A helical minibinder against Lymphocyte antigen 6D-like from Cyprininae

The binder covers a face of Lymphocyte antigen 6D-like, from Cyprininae, made of beta strands and the loops beside them. The strands offer threonines, serines and aliphatic side chains, with a few charges to one side, while the loops are largely hydrophobic. All structures and outcomes here are computed predictions, and none has been tested experimentally.

Target sequence: MDLQISLFLLFVLFTAGHSFSCYECVSMTGSCSDQKVKTCPSGFSKCTSLTTVTQVGGINQKIKDCTPDCVNGSMNLGIVGTTSVCCNTDLCNVKDAPGIV

Starting design, 72 residues: DEEEERIGKRMVYYFHYLVMNGPSKEEIRIALEKLRHAIKYFKKYDSSRAKEFLKIFESNYEVLKILEKELN

A model of the two together, with the target as the first chain:
């Protein structure tokens, strides 16, 4: 068997069948234990995880999804704060973004 | 169902990014109006998922009302 043909077929299978996936979650209760795997649309090359904590009612909101663009960061406005965590490998957003009080 | 999920997620994303960007008083007022319309829209639905989104929207609305008052 020709080694070059075998390596070419492996390369084609990797590139032709390759897809990018992230965890998907929208939670009102502060838990993403039910998070699902989502195959990302074309152009969505990053995963995101966001956590928002409010001082009113103790609501903790979490989002995980595919994103075309994302930067790590946090913003604390006193009564509400959000943390954004971004990554670029398959299923890398398994952990929730940390809450800030 | 799919339309509810799409709109609901977009509104929740909008709120999270609004907070991340440190919104101005004007941006908060715009967000309050958008939330008011989303609340009206979702109140017409009877699904458990629509009720879940409503809880988020109402909480986010109250948070933004407080934040609006704190900004001068």
């Amino acid at each position: 068997m020709d080694l070059q043909i075998s390596l070419f077929l492996l390369f084609v299978l990797f590139t032709a069948g390759h897809s990018f996936s992230c965890y998907e979650c929208v939670s009102m209760t502060g838990s993403c234990s039910d998070q699902k795997v989502k195959t990302c649309p074309s152009g969505f090359s990053k995963c995101t995880s966001l956590t928002t904590v409010t001082q009113v009612g103790g609501i903790n909101q979490k989002i995980k999804d595919c994103t075309p663009d994302c930067v790590n960061g946090s913003m604390n406005l006193g009564i509400v704060g959000t943390t954004s965590v971004c990554c670029n490998t398959d299923l890398c957003n398994v952990k929730d973004a940390p809450g800030i009080v | 169902d799919e339309e509810e999920e799409r709109i609901g997620k977009r509104m929740v994303y909008y709120f999270h990014y609004l907070v991340m960007n440190g919104p101005s008083k004007e941006e908060i007022r715009i967000a309050l109006e958008k939330l008011r319309h989303a609340i009206k829209y979702f109140k017409k639905y009877d699904s458990s998922r629509a009720k879940e989104f409503l809880k988020i929207f109402e909480s986010n609305y109250e948070v933004l009302k407080i934040l609006e008052k704190e900004l001068n």

At the start, helix 1 of the binder lies on the strands. Its K9 forms a salt bridge with target E24, its Y13 and H16 hydrogen bond to target D65 and T52 respectively, and its V19 and M20 sit around target T82. Helix 3 meets the target's loops at M28, V56, L77 and I79. Each mutant is made from the best design so far, called the working design, and compared with it.

The first mutant, G22->D with E52->K, ranks about level with the working design. In a binder loop, the aspartate rests against target M75, which the glycine only grazes. In helix 3, the lysine gives up the glutamate's packing on target M28 and just brushes target V26. The changes may be minor or may cancel, and neither is kept.

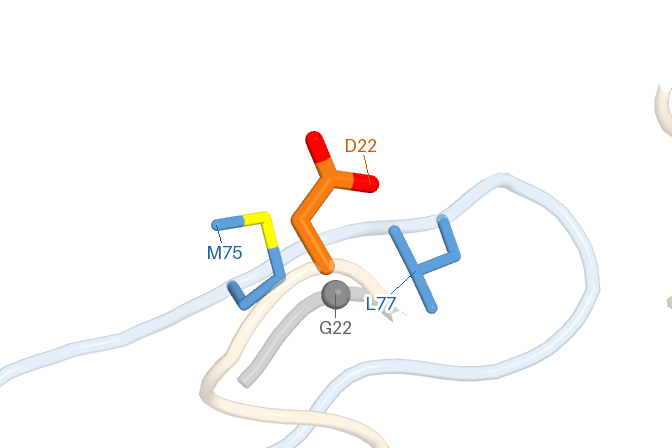
G22->D beside target M75 and L77, with the old side chain in gray, the new one in orange and target residues in blue. Throughout, dashed lines are the polar contacts of just the one model drawn; the text goes by what most predictions agree on, which may be fewer bonds.

S48->P is predicted to be neutral and is not carried forward. Neither serine nor proline makes lasting contact with the target from this position in helix 3.

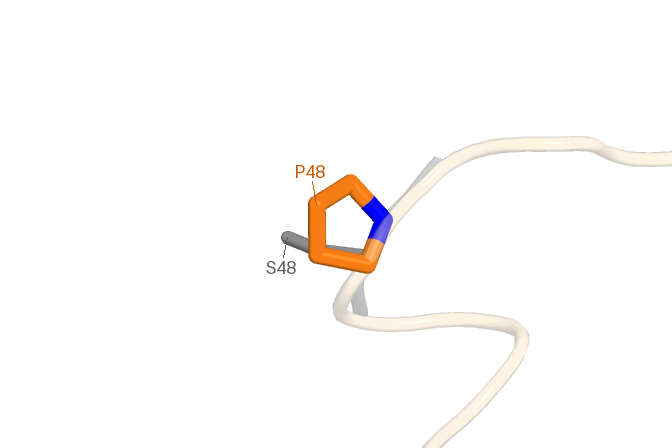
S48->P, with no target residue near enough to draw.

With L67->I, the modelled interaction is essentially unchanged. Both side chains pack from helix 3 against target L77 and I79, so this hydrophobic loop seems indifferent to where the side chain branches. The leucine stays.

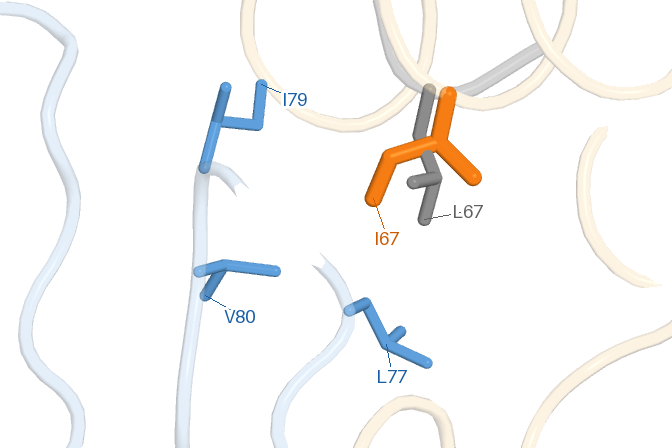
L67->I with target L77, I79 and V80.

R49->Q scores alongside the working design and is set aside. The arginine in helix 3 only skims target V26 and M28, and the glutamine skims M28 alone. Elsewhere, binder H16 gains a hydrogen bond to target T82 and loses packing on target T52, Q61 and I63, with no net effect.

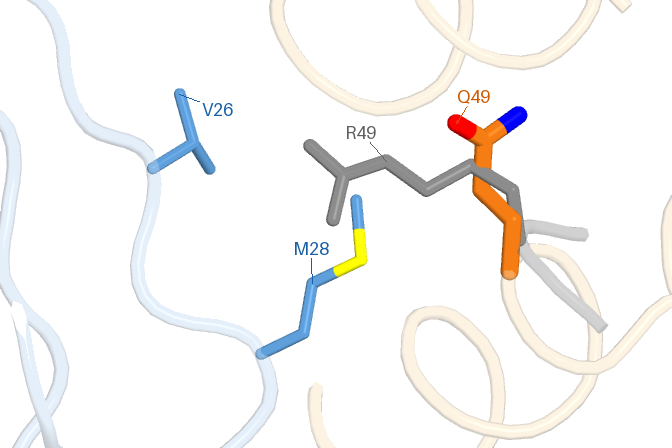
R49->Q near target V26 and M28.

Combining R49->L and E52->R also leaves the ranking where it is. The leucine has only a glancing contact with target M28, and the arginine packs on that methionine as the glutamate does. Charge at binder position 52 probably matters little against this uncharged partner. Neither edit is retained.

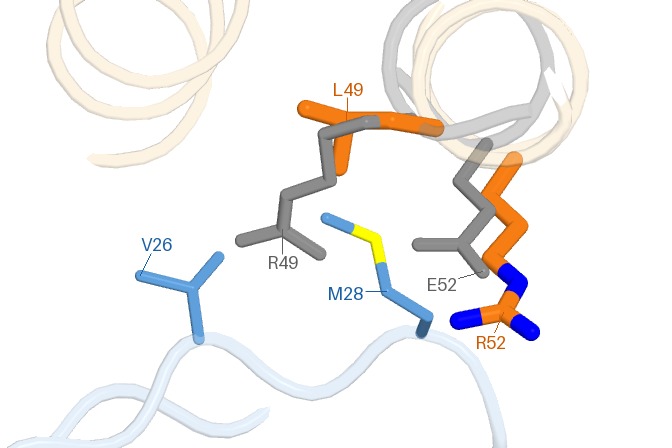
R49->L and E52->R with target V26 and M28.

V19->E comes out behind in the prediction. The valine in helix 1 nestles among target L77, V80, G81 and T82, whereas the glutamate holds on to V80 alone. Lost packing is a likely cause, and a carboxylate would find no charged partner in this mostly nonpolar patch. The working design keeps its valine.

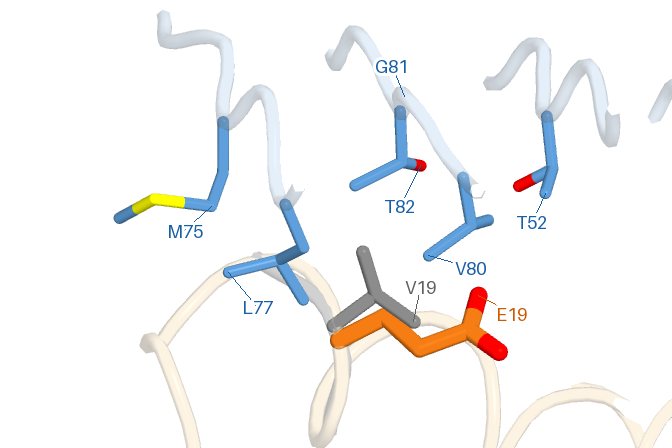
V19->E among target M75, L77, V80, G81 and T82.

The pair M20->Y and P23->I makes no clear difference to the prediction. The methionine in helix 1 spreads across target G73, S74, T82, T83 and S84, and the more rigid tyrosine keeps G73, S74 and T82. In the binder's loop, isoleucine loses the proline's faint touch on target L77. Both edits are left behind.

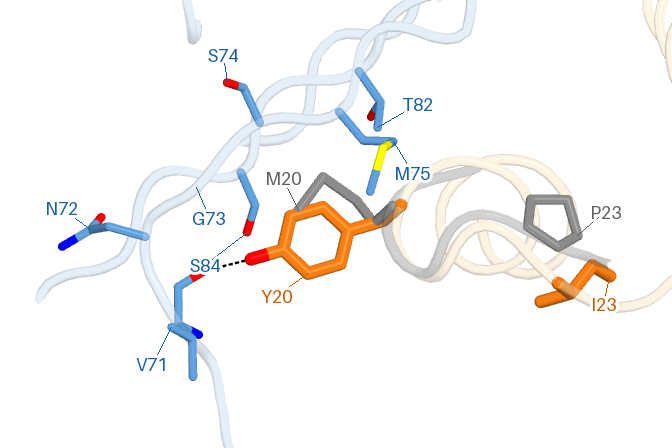
M20->Y and P23->I with target G73, S74, M75, T82 and S84.

Y17->F ranks neither higher nor lower and is not adopted. The tyrosine in helix 1 leans on target L50, while the phenylalanine has no steady partner. Binder Y13 picks up L50 and loses its hydrogen bond to target D65, which suggests that neither that bond nor the contact from position 17 is essential.

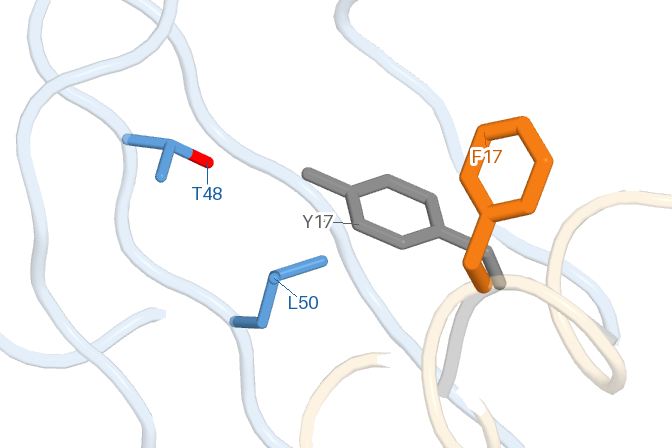
Y17->F near target T48 and L50.

Together, P23->N and E52->D are predicted to be neutral. The asparagine in the binder's loop stays clear of the target, and the aspartate, though shorter than glutamate, still reaches target M28. The working design stays as it is.

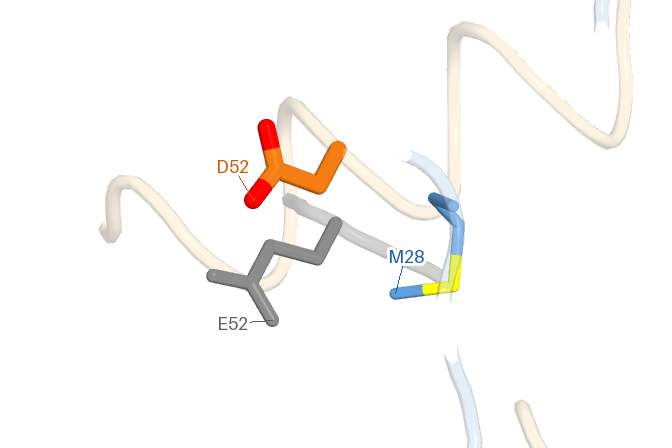
E52->D beside target M28.

For F15->Q, the prediction is a tie. The phenylalanine in helix 1 packs on target V80, and the glutamine settles on nothing. Binder H16 moves its hydrogen bond from target T52 to T82, and binder K9 and Y13 gain packing. These shifts may compensate, or the ring may contribute little. The edit is dropped.

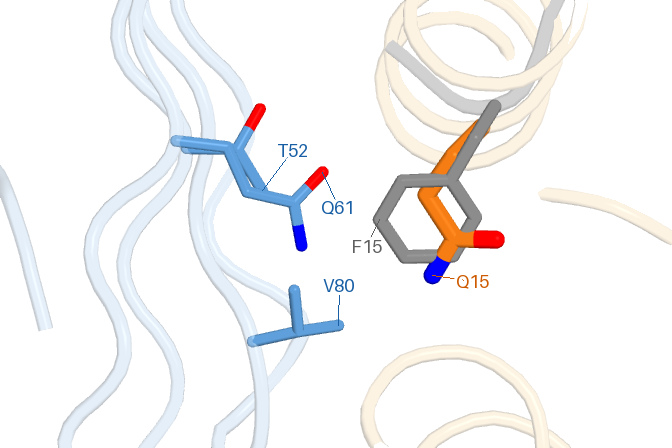
F15->Q with target T52, Q61 and V80.

With H16->F and L67->G, the modelled interaction gets much weaker. The phenylalanine still lies on target L50, T52, Q61 and I63 and adds T51, but it loses T82 and cannot make the histidine's hydrogen bond to T52. The glycine abandons target L77 and I79, and glycine also tends to destabilize helices. Either edit could account for the drop, and both are discarded.

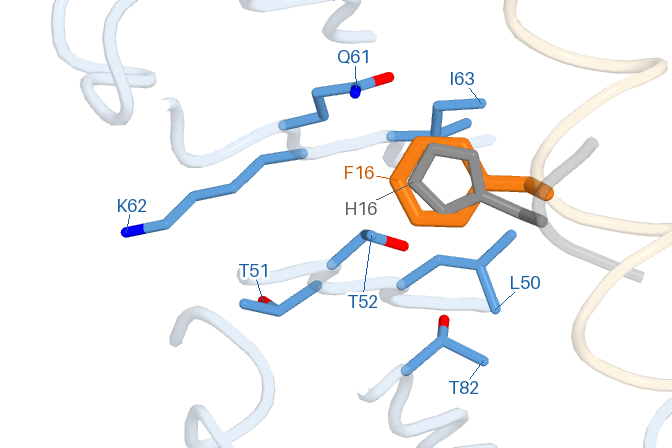
H16->F among target L50, T51, T52, Q61, I63 and T82.

V12->L scores far above the working design. From helix 1, the valine reaches only target I63, while the longer leucine spans I63 and M28, linking hydrophobic side chains on a strand and a loop. Binder H16 also gains a hydrogen bond to target T82, and binder Y13 and F15 gain packing, but these shifts occur in neutral mutants too. The leucine's extra reach is therefore the likelier explanation, perhaps helped by its greater preference for helices. This mutant becomes the working design.

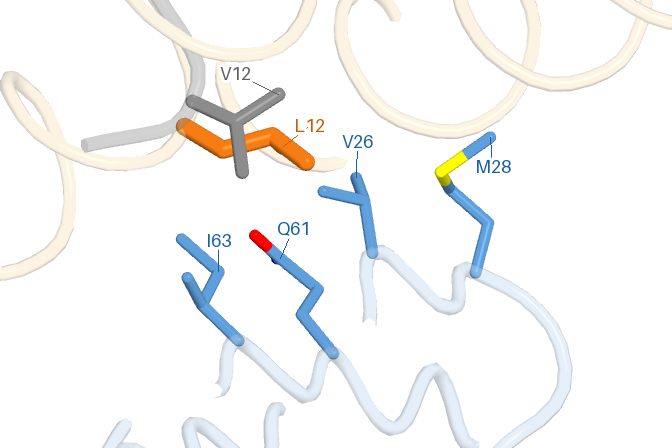
V12->L with target V26, M28, Q61 and I63.

Making Y13->L and Y17->D gives a mutant that ranks higher. In helix 1, Y13 now packs on target L50 and I63, and the leucine keeps only I63. Y17 just grazes target L50, and the aspartate makes no stable contact. Binder F53 gains packing on target V26, so removing the rings may let the binder settle differently, but the contacts do not clearly explain the gain or assign it to one edit. Both join L12 in the working design.

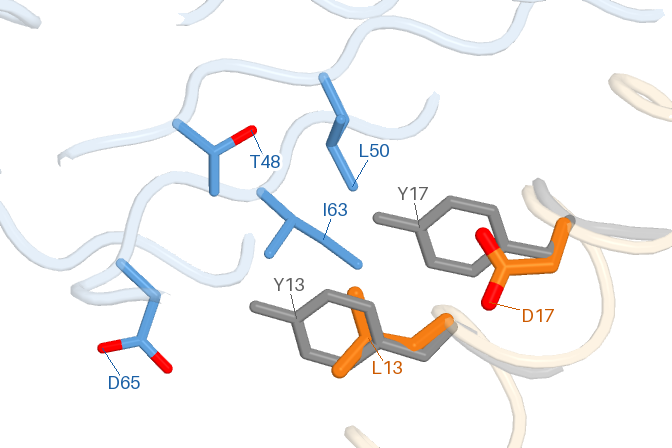
Y13->L and Y17->D with target T48, L50, I63 and D65.

I56->A comes out even and is not taken up. The isoleucine in helix 3 covers target M28, I59 and Q61, and the alanine retains only M28. Binder L12 and E52 also lose some packing. In exchange, binder S59 hydrogen bonds to target T54 and binder V63 packs on target I79, which may offset the losses.

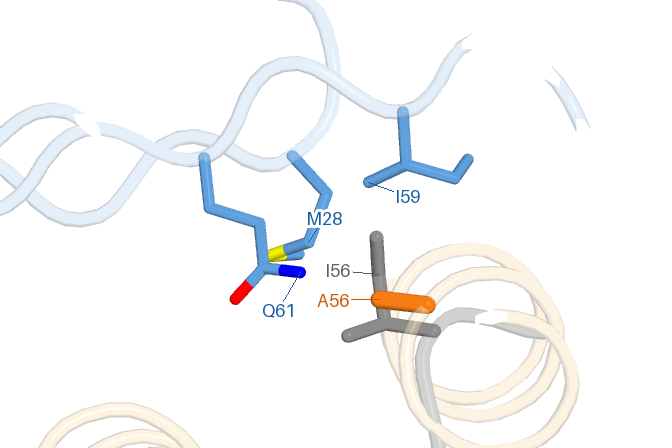
I56->A with target M28, I59 and Q61.

Y41->L leaves the predicted ranking much the same. The position is in helix 2, and neither side chain engages the target. The tyrosine remains.

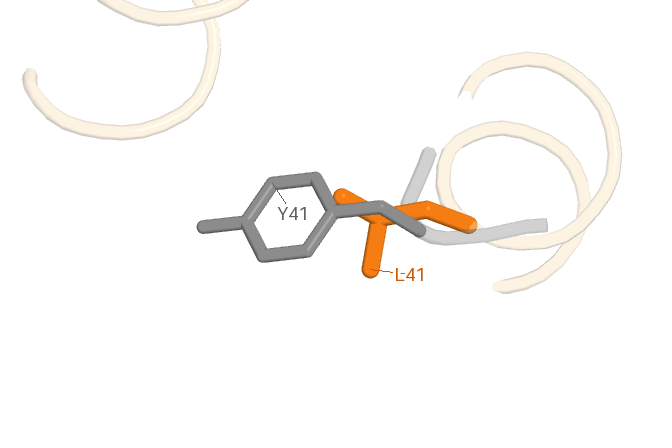
Y41->L, with no target residue in drawing range.

K34->R is likewise predicted to be neutral. It exchanges one positive side chain for another in helix 2, with no steady target contact before or after, and is not kept.

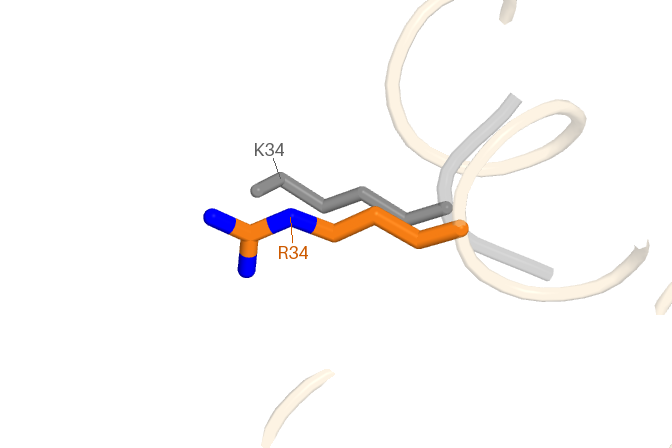
K34->R, with no target residue close enough to show.

V19->A scores below the working design and is rejected. The valine packs on target L77, V80 and T82, but the alanine reaches only V80. Glutamate shrinks the contact in the same way, so the shared problem appears to be a poorly filled patch, whether or not a charge is introduced.

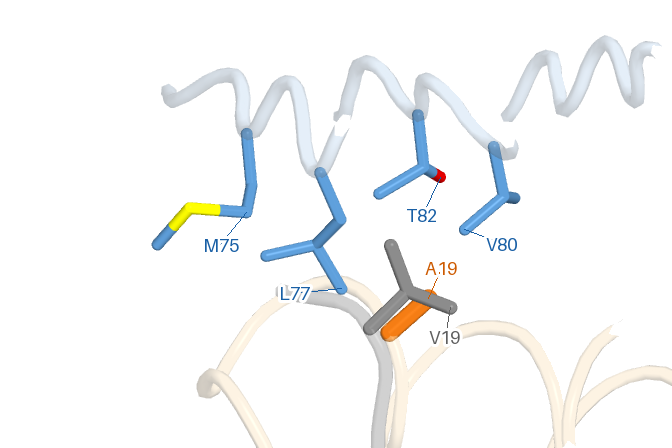
V19->A with target M75, L77, V80 and T82.

L13->F together with E52->Y comes out far behind in the prediction. The phenylalanine extends the leucine's contact with target I63 to T48, L50 and D65. The tyrosine, replacing a glutamate that packs on target M28, lies along V26, S27 and M28 and hydrogen bonds to their backbone. Meanwhile binder L12 loses target M28, binder F15 loses target T52, and binder R49 loses a hydrogen bond to the backbone of target V26. The rings may displace more useful contacts than they add, though neither can be blamed alone. Neither is carried forward.

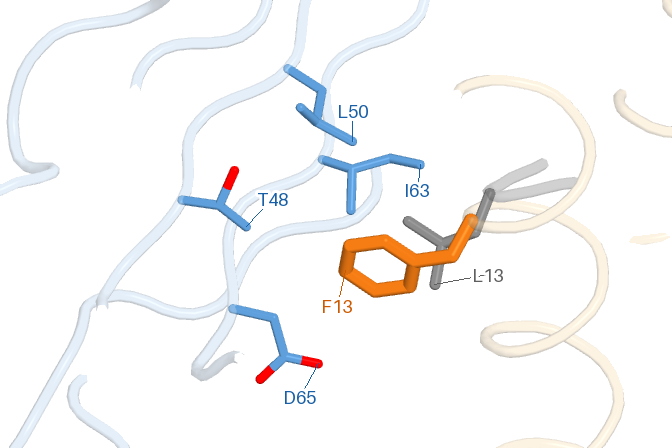
L13->F with target T48, L50, I63 and D65.

A mutant with I56->A and Y61->F ranks on a par with the working design. The alanine again keeps target M28 and lets go of I59 and Q61, while binder S59 gains its hydrogen bond to target T54. Binder position 61, also in helix 3, has no steady target contact with either ring. The edits are not kept.

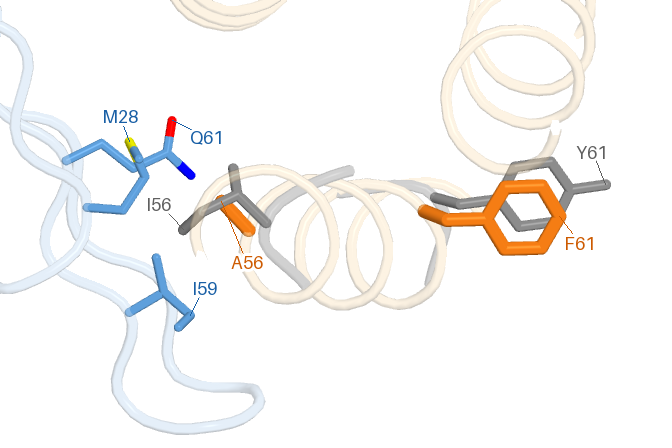
I56->A and Y61->F with target M28, I59 and Q61.

The best design overall carries V12->L, Y13->L and Y17->D. It ranks far higher than the starting design, and its interface is predicted with confidence.

Final design: DEEEERIGKRMLLYFHDLVMNGPSKEEIRIALEKLRHAIKYFKKYDSSRAKEFLKIFESNYEVLKILEKELN

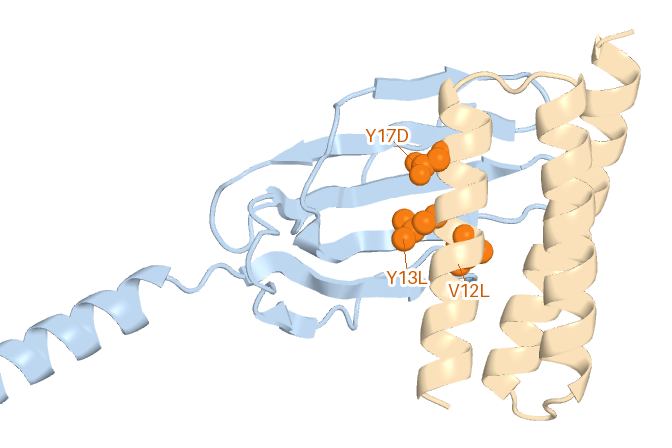
The final complex, with the target in pale blue, the binder in pale orange and side chains that differ from the start as orange spheres.

Against this target, the predictions favor well-fitted aliphatic side chains on helix 1. The clearest cases are leucine at binder position 12, long enough to bridge target M28 and I63, and valine at 19, filling the patch of target L77, V80 and T82. They also favor leucine at 13 and aspartate at 17, taken as a pair, over the tyrosines.

Around these, binder H16 hydrogen bonds to target T82, binder M20 covers the neighboring strands, and binder K9 forms salt bridges with target E24 and D65, although K9 is never varied. On helix 3, F53 and I56 pack on target M28, and V63, I66 and L67 meet the hydrophobic loops, with leucine or isoleucine serving equally at 67. Binder positions 15, 20, 49 and 56 tolerate the replacements tried, as do 34, 41, 48 and 61, which make no steady target contact.

The predictions argue against alanine or glutamate at binder position 19, against removing the histidine at 16 together with the side chain at 67, and against adding aromatic rings at 13 and 52 together. Extra contacts at an edited position do not by themselves make a design rank higher, and the favored designs keep L12 against target M28.